Editing an antibody Fv against a helix-turn-helix protein

An arginine ringed by antibody glutamates marks the binding site on this target, a helix-turn-helix domain-containing protein from Enterobacterales. All structures and outcomes here are computed from predicted interfaces, not measured.

Target: MNREMMTLPEVARYIGVAPATLVRVLCNRGSLDGVPLPEAVDKAPPGRRHWLFHEVRQFRHALERARHQV

Starting Fv: VH: QVHLQQSGAELMKPGASVKISCKATGYTFTRYEIEWVKQRPGHGLEWLGEILPKTGVTHYNEKFKGKATFTTDTSSNTAYMQLSSLTSEDSAVYYCSRESDDIEFFYWGQGTSVTVSS VL: DIVMTQATPSIPVTPGESVSISCRSNKSLLDRKGNTYLYWFLQRPGQSPRLLIFRASNRASGVPDRFSGSGSGTAFTLRISRVEAADVGIYFCLQSLERPATFGAGTKLELK

Modelled complex:
């Protein structure tokens, strides 16, 4: 157990979006507000997939910058 | 200018609770996590945890779970930390801090001294 | 938790000299994108910590160029050239790659 990880619902809660929004981003290899979702650390199905907290935090900060540069 | 203004020194009795405030100005309060840090002689600096005001999401250092509780009031741009069941080990200076564009711990409050009498 | 070690608790200096302060971590602070999450702070007597160096080698805004950071992975150095009296205080390293964020015990810089 080396680094803090987050599940999809935890990521959604942390960045302030519905889990379904993140599922759509995953399915489309997409971005949210022009910011690419970080790569997960595993290939589990979305309900058990994990992301590194540190990378999710950087993603959230990038989302906040993108939303405030309009 | 980003500024974090903390509440004044507290002299407390063992077993009591105390609530420290950190008022934020100069930026959009809801956008950034507020970090809490404890400084005690002989133990250096210890990260207590963080809160994101936008969502209320918290993360606590496991060592301080049950001791510290973070809240915010977005109408007054103020973060709070409550320390419960005070002991002499809680005597310390407590800081709030915020990052700047992914540079962590860039802004610091002036510190709040808590002294728990024996 | 990542343990940050500053082996030297105090360094006496004379103004005008150069000094190096060391910090080690028990795990690599390098992320998957090549960034190193090591930070250096100065706490002057009676003051809050002040960020000097972020991500191992980048000076924070307003920090003089006589401060420099170097190192990789698990071993890090803060170098201060032409030390001034205002540089006295305690220097801390911090890792922020993994929660909980953790600090070194500090190295006090004192005038001889």
């Amino acid at each position: 157990m080396n680094r803090e990880m987050m599940t999809l619902p935890e990521v959604a809660r942390y960045i302030g979006v519905a889990p379904a929004t993140l599922v759509r981003v995953l399915c489309n290899r997409g971005s949210l507000d022009g910011v690419p979702l970080p790569e997960a650390v595993d290939k589990a199905p979305p309900g058990r997939r994990h992301w590194l907290f540190h990378e999710v935090r950087q993603f959230r900060h990038a989302l906040e910058r993108a939303r405030h540069q309009v | 200018q980003v500024h974090l203004q903390q509440s004044g020194a507290e002299l407390m009795k063992p077993g009591a609770s105390v609530k420290i405030s950190c008022k934020a100005t100069g930026y959009t309060f809801t956008r950034y996590e507020i970090e809490w840090v404890k400084q005690r002689p002989g133990h250096g600096l210890e990260w207590l945890g963080e809160i994101l005001p936008k969502t209320g999401v918290t993360h606590y250092n496991e060592k301080f779970k049950g001791k510290a509780t973070f809240t915010t009031d977005t109408s007054s741009n103020t973060a709070y930390m409550q320390l419960s069941s005070l002991t002499s080990e809680d005597s310390a200076v407590y800081y709030c801090s915020r990052e700047s564009d992914d540079i962590e711990f860039f802004y610091w409050g002036q510190g709040t001294s808590v002294t728990v009498s024996s | 938790d990542i343990v940050m070690t500053q082996a030297t608790p105090s360094i006496p200096v004379t103004p005008g000299e150069s000094v190096s302060i060391s910090c080690r971590s028990n795990k690599s602070l390098l992320d998957r994108k090549g960034n190193t999450y090591l930070y250096w702070f100065l706490q002057r007597p009676g003051q809050s910590p002040r960020l000097l160096i972020f991500r191992a080698s980048n000076r924070a805004s307003g920090v003089p160029d006589r401060f420099s950071g170097s190192g990789s992975g698990t071993a890090f150095t803060l170098r201060i050239s032409r030390v001034e009296a205002a540089d006295v205080g305690i220097y801390f390293c911090l890792q922020s790659l993994e929660r909980p964020a953790t600090f070194g015990a500090g190295t006090k810089l004192e005038l001889k």

Numbering runs sequentially along each chain. Binder residues are labelled VH or VL, and unlabelled residues belong to the target. At the start, that arginine, Arg57, forms salt bridges with VH Glu35, VH Glu50 and VH Glu104. Each variant is built on the best design so far, the template.

1. VL Asp31 to Glu lengthens an acid that only grazes His54. Following this edit, predicted binding is enhanced, and the variant becomes the template. The glutamate sits near the like-charged Glu55, which hardly explains a gain. The benefit may lie elsewhere, as in a new salt bridge from VH Glu99 to Arg60.

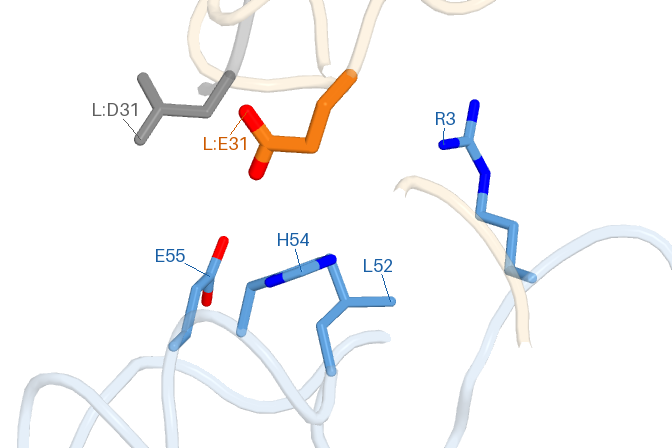
VL Asp31 to Glu, with the old side chain gray, the new one orange, and target Arg3, Leu52, His54 and Glu55 blue. The close-ups each come from a single predicted structure, whose polar contacts are dashed; the description keeps to bonds found in a majority of the models.

2. VL Leu97 to Gly removes a side chain that brushes Glu4 and His54. If we introduce this edit, we expect steady binding, so the template stays. Glycine makes similarly faint contacts, now including Arg3, which suggests that the leucine contributes little here.

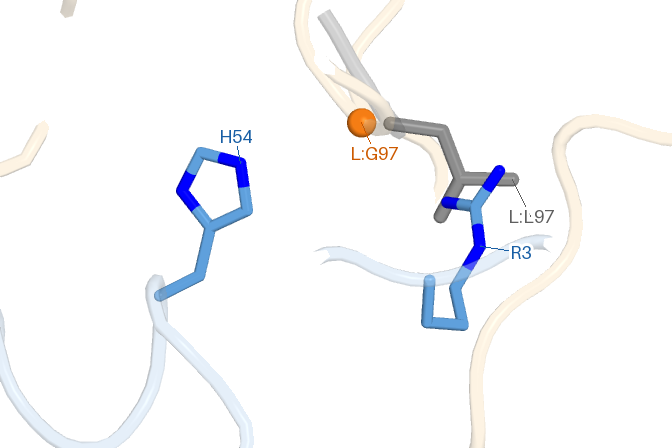
VL Leu97 to Gly beside target Arg3 and His54.

3. VH Phe106 to Leu changes a CDR-H3 residue with no lasting target contact. The modelled complex binds more tightly than the template's, and the edit is kept. Leucine also stays off the target, but VH Asp101 gains a hydrogen bond to His61 and a salt bridge with Arg65, perhaps because the loop settles differently.

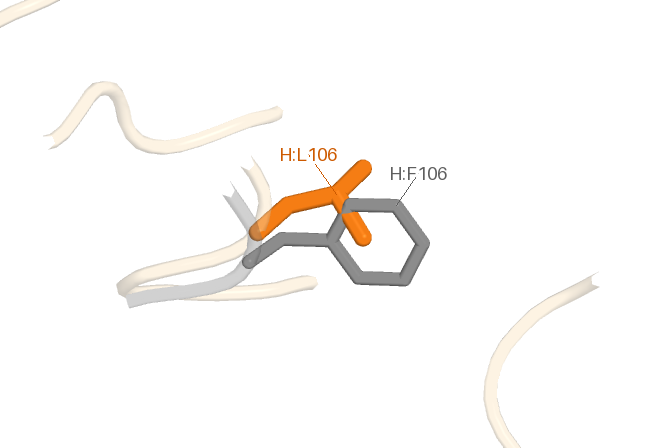
VH Phe106 to Leu, with no target residue near enough to draw.

4. VL Tyr37 to Phe takes the hydroxyl off a ring resting against His54. Modeling suggests that the binder retains its affinity, and the template stands. Phenylalanine keeps the same packing, so the hydroxyl appears dispensable.

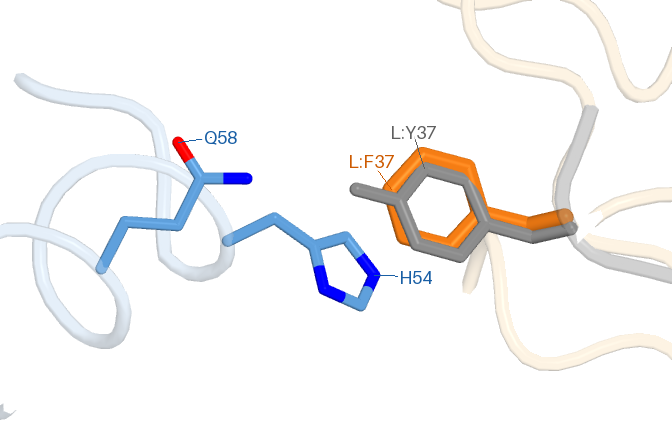
VL Tyr37 to Phe beside target His54 and Gln58.

5. VH Leu52 to Trp comes with VH Thr55 to Ala, both in CDR-H2. The leucine lies against Tyr14 and Arg60, and the threonine hydrogen-bonds to the Tyr14 backbone. Following these edits, predicted binding is greatly reduced. Tryptophan spreads onto Ile15 and Glu64, while alanine loses the hydrogen bond and only skims Gly16. Crowding, the missing bond or both may be responsible.

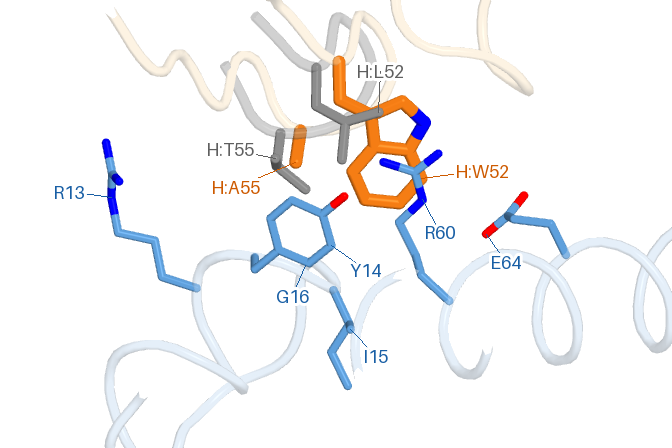
VH Leu52 to Trp and VH Thr55 to Ala near target Tyr14, Ile15, Gly16, Arg60 and Glu64.

6. VH Asp101 to Glu extends the acid that engages His61 and Arg65. If we introduce it, the prediction is steady binding, and the template keeps aspartate. Glutamate preserves the Arg65 salt bridge and trades the His61 hydrogen bond for one from its backbone to Gln58. Either length of acid seems to serve.

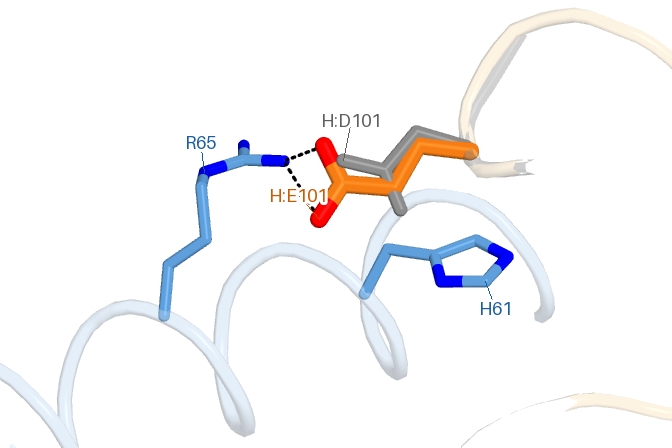
VH Asp101 to Glu beside target His61 and Arg65.

7. VH Ser100 to Ile is paired with VL Tyr37 to Ile. The serine grazes His61, and the tyrosine leans on His54. This complex is predicted to bind about as tightly as the template's, and neither edit is kept. Each isoleucine reproduces its predecessor's contact, suggesting that His54 does not require an aromatic partner.

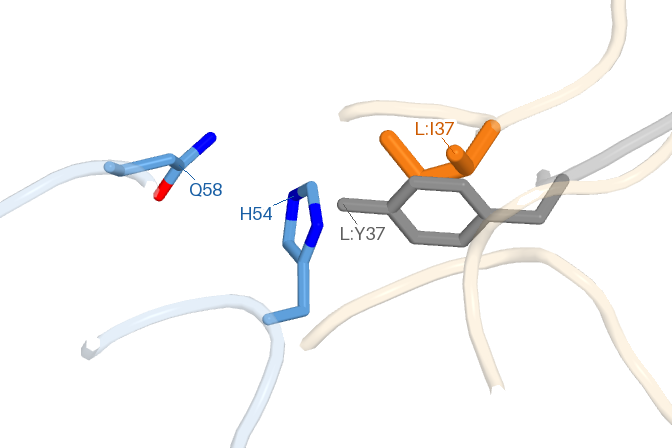
VL Tyr37 to Ile beside target His54 and Gln58.

8. VH Leu52 to Asn and VH Lys54 to Arg replace the leucine against Tyr14 and Arg60 and a lysine salt-bridged to Glu64 near Arg67. Modeling suggests that the binder loses much of its affinity. Asparagine hydrogen-bonds to Arg60 and the Tyr14 backbone, while arginine keeps the bridge but presses against the like-charged Arg67. Lost nonpolar packing or added repulsion could each contribute.

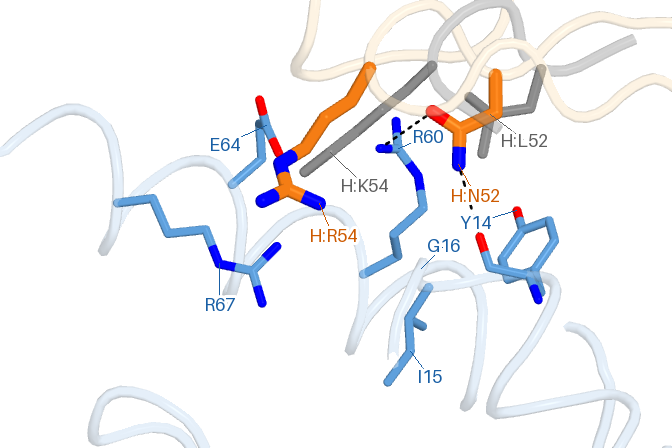
VH Leu52 to Asn and VH Lys54 to Arg near target Tyr14, Arg60, Glu64 and Arg67.

9. VH Leu52 to Ile and VL Arg99 to Thr alter that same leucine and a CDR-L3 arginine lying against Phe53. Following these edits, predicted binding is sharply reduced. No reliable placement on the target emerges, so contacts cannot explain the result, and this variant alone cannot separate the edits.

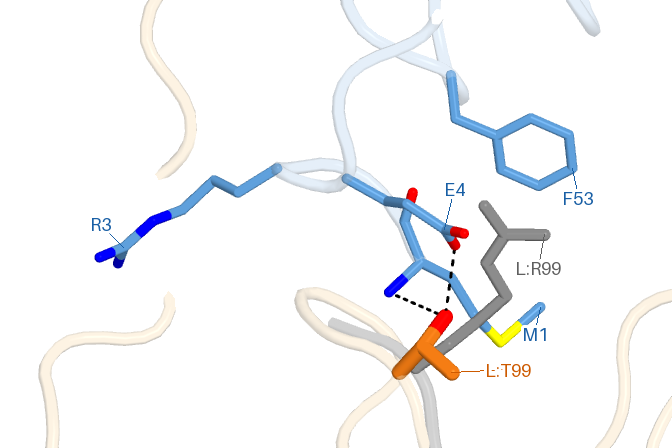
VL Arg99 to Thr near target Met1, Arg3, Glu4 and Phe53.

10. VH Leu52 to Asp puts a charge where leucine meets Tyr14 and Arg60. If we introduce this edit, we expect far looser binding. Aspartate forms a salt bridge with Arg60, but packing against Tyr14 disappears, as does the VH Thr55 hydrogen bond. An ion pair apparently cannot replace nonpolar cover on this tyrosine.

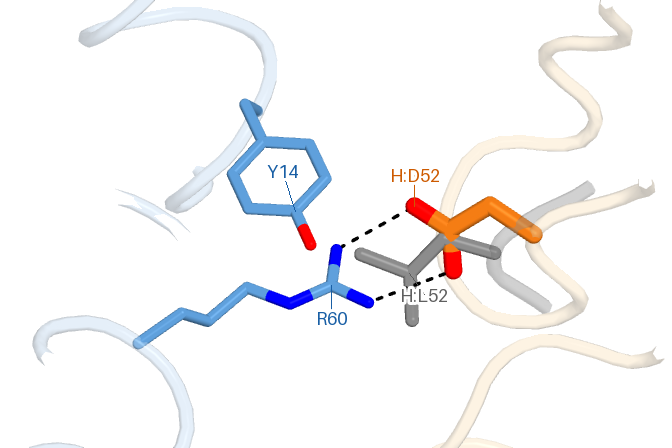
VH Leu52 to Asp beside target Tyr14 and Arg60.

11. VH Leu52 to Ile now comes with VH Phe105 to Ile. The leucine touches Tyr14 and Arg60, while the phenylalanine has no consistent target contact. The modelled complex binds more tightly than the template's, and both edits carry forward. The pose shifts: VH Ile52 rests on Tyr14 alone, VH Ile105 stays off the target, and VH Glu99 gains a salt bridge with Arg57. Neither edit can take sole credit, but VL Arg99 to Thr now looks the likelier cause of the loss in variant 9.

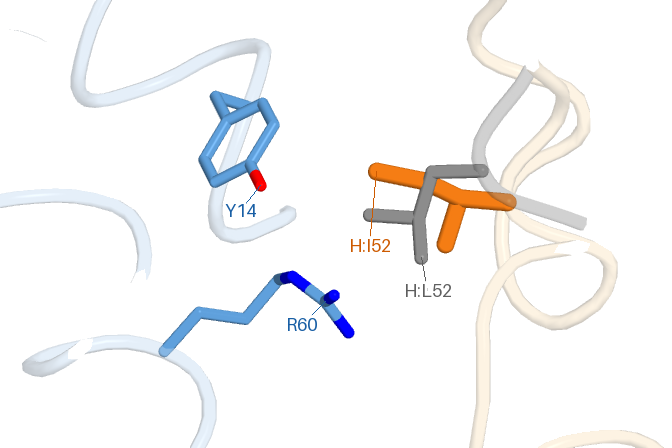
VH Leu52 to Ile beside target Tyr14 and Arg60.

12. VH Arg31 to Tyr replaces a CDR-H1 residue that hydrogen-bonds to His61 and lies against Glu64, close to the like-charged Arg60 and Arg65. Modeling suggests a large loss of affinity. Tyrosine contacts Glu64, Arg65 and His68, and its hydrogen bond goes to His68 instead. The hold on His61 may matter more than relief from repulsion.

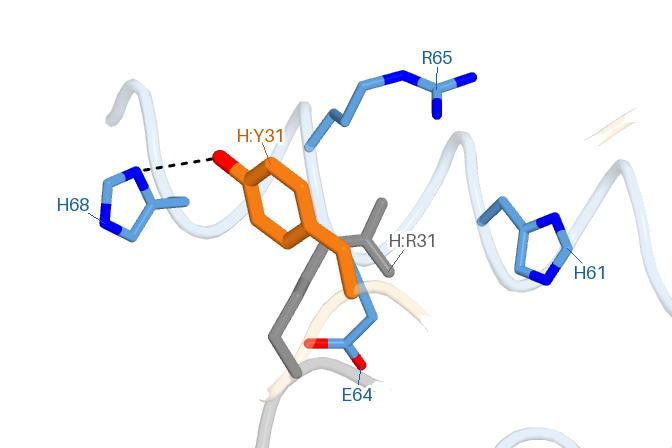
VH Arg31 to Tyr near target His61, Glu64, Arg65 and His68.

13. VL Arg32 to Ser shortens a CDR-L1 residue that forms a salt bridge with Glu55, hydrogen-bonds to the Glu39 backbone and rests on target Leu52. Following this edit, predicted binding is greatly reduced. Serine only brushes target Arg3 and Leu52, probably lacking the reach and charge for the old interactions.

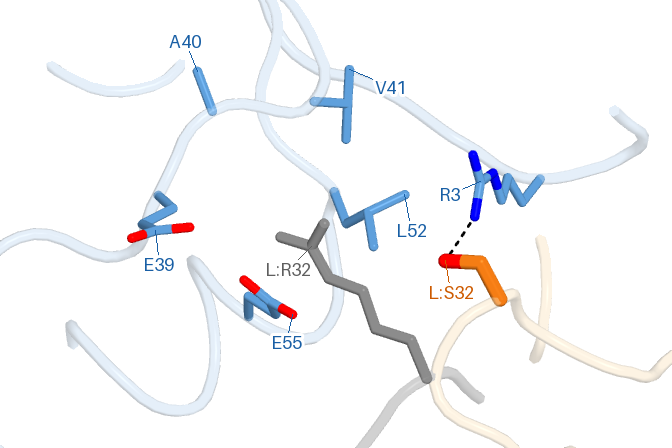
VL Arg32 to Ser near target Arg3, Glu39, Leu52 and Glu55.

14. VL Arg32 to His puts a ring in place of the same arginine, which spans target Glu39, Leu52 and Glu55. If we introduce it, the prediction is much looser binding. Histidine packs against target Val41 and Leu52 but makes neither polar contact, so packing alone seems insufficient.

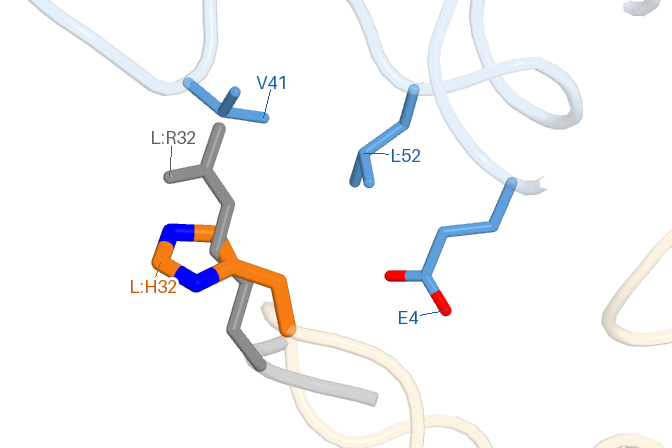
VL Arg32 to His near target Glu4, Val41 and Leu52, with the old binder laid onto the new pose.

15. VH Ile52 to Leu is combined with VH Ser100 to Tyr. The isoleucine rests on Tyr14, and the serine's backbone now hydrogen-bonds to Arg57. The complex is predicted to bind far less tightly than the template's. Leucine again touches Tyr14 and Arg60, while tyrosine loses the Arg57 bond and only grazes His61. Since earlier templates carry the leucine, the bulky tyrosine is the likelier cause, though it is not tested alone.

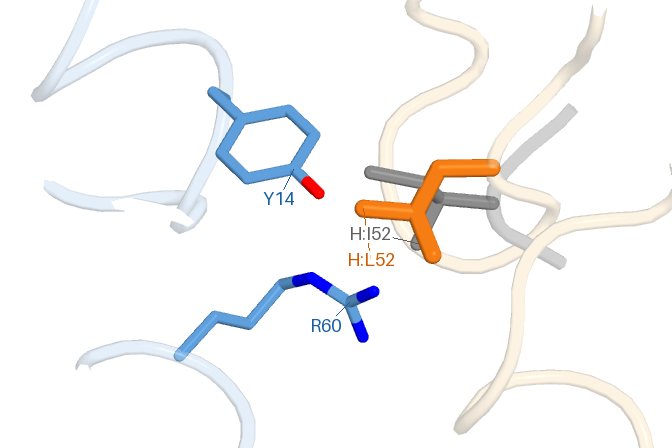
VH Ile52 to Leu beside target Tyr14 and Arg60.

16. VH Arg31 to Ser trims the arginine that reaches His61 and Glu64. Modeling suggests that affinity falls steeply. Serine gives up both contacts for a hydrogen bond to His68. As with tyrosine here, that bond seems a poor substitute for the one to His61.

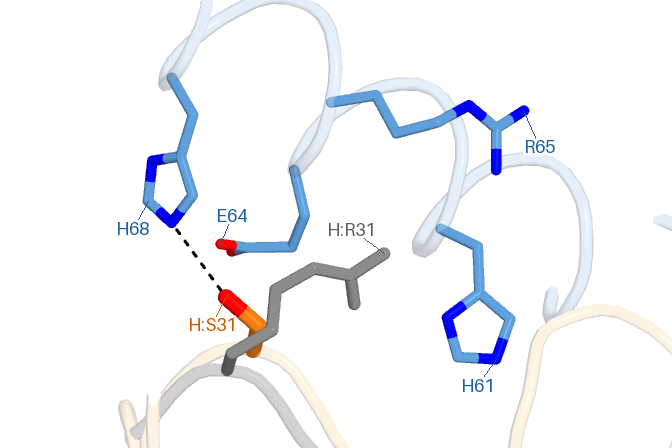
VH Arg31 to Ser near target His61, Glu64, Arg65 and His68.

The best design is variant 11, carrying VL Asp31 to Glu, VH Leu52 to Ile, VH Phe105 to Ile and VH Phe106 to Leu. Its interface is confidently modelled, and its predicted binding is far better than that of the starting Fv.

Final Fv: VH: QVHLQQSGAELMKPGASVKISCKATGYTFTRYEIEWVKQRPGHGLEWLGEIIPKTGVTHYNEKFKGKATFTTDTSSNTAYMQLSSLTSEDSAVYYCSRESDDIEILYWGQGTSVTVSS VL: DIVMTQATPSIPVTPGESVSISCRSNKSLLERKGNTYLYWFLQRPGQSPRLLIFRASNRASGVPDRFSGSGSGTAFTLRISRVEAADVGIYFCLQSLERPATFGAGTKLELK

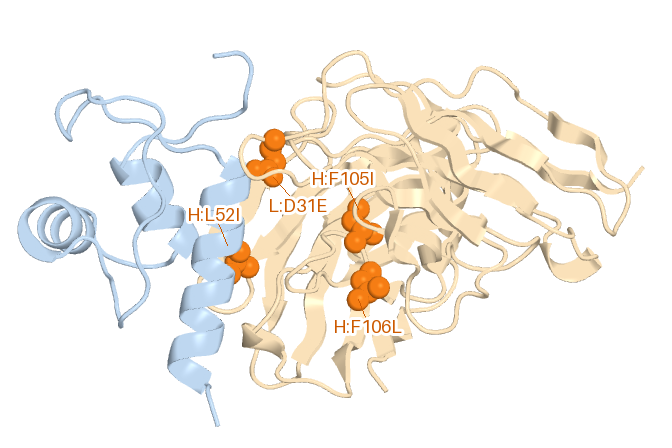
The whole final complex, with the target pale blue, the binder pale orange and the side chains that differ from the start as orange spheres.

The predictions favor acids facing the target's basic helix: VH Glu33, VH Glu99, VH Asp101 and VH Glu104 together engage Arg57, Arg60 and Arg65, and glutamate also serves at VH 101. They favor arginine at VH 31 to reach His61, arginine at VL 32 for Glu55 and the Glu39 backbone, and probably arginine at VL 99 beside Glu4 and Phe53. Tyr14 is best met by a medium aliphatic side chain at VH 52. VL 37 and VL 97 are more permissive, and smaller hydrophobic residues at VH 106 and possibly VH 105 appear to help indirectly.

The predictions argue against replacing those binder arginines or putting an acid at VH 52, even when the replacement makes new contacts. On the weaker evidence of paired edits, they also disfavor bulky or polar residues at VH 52 and a large ring at VH 100.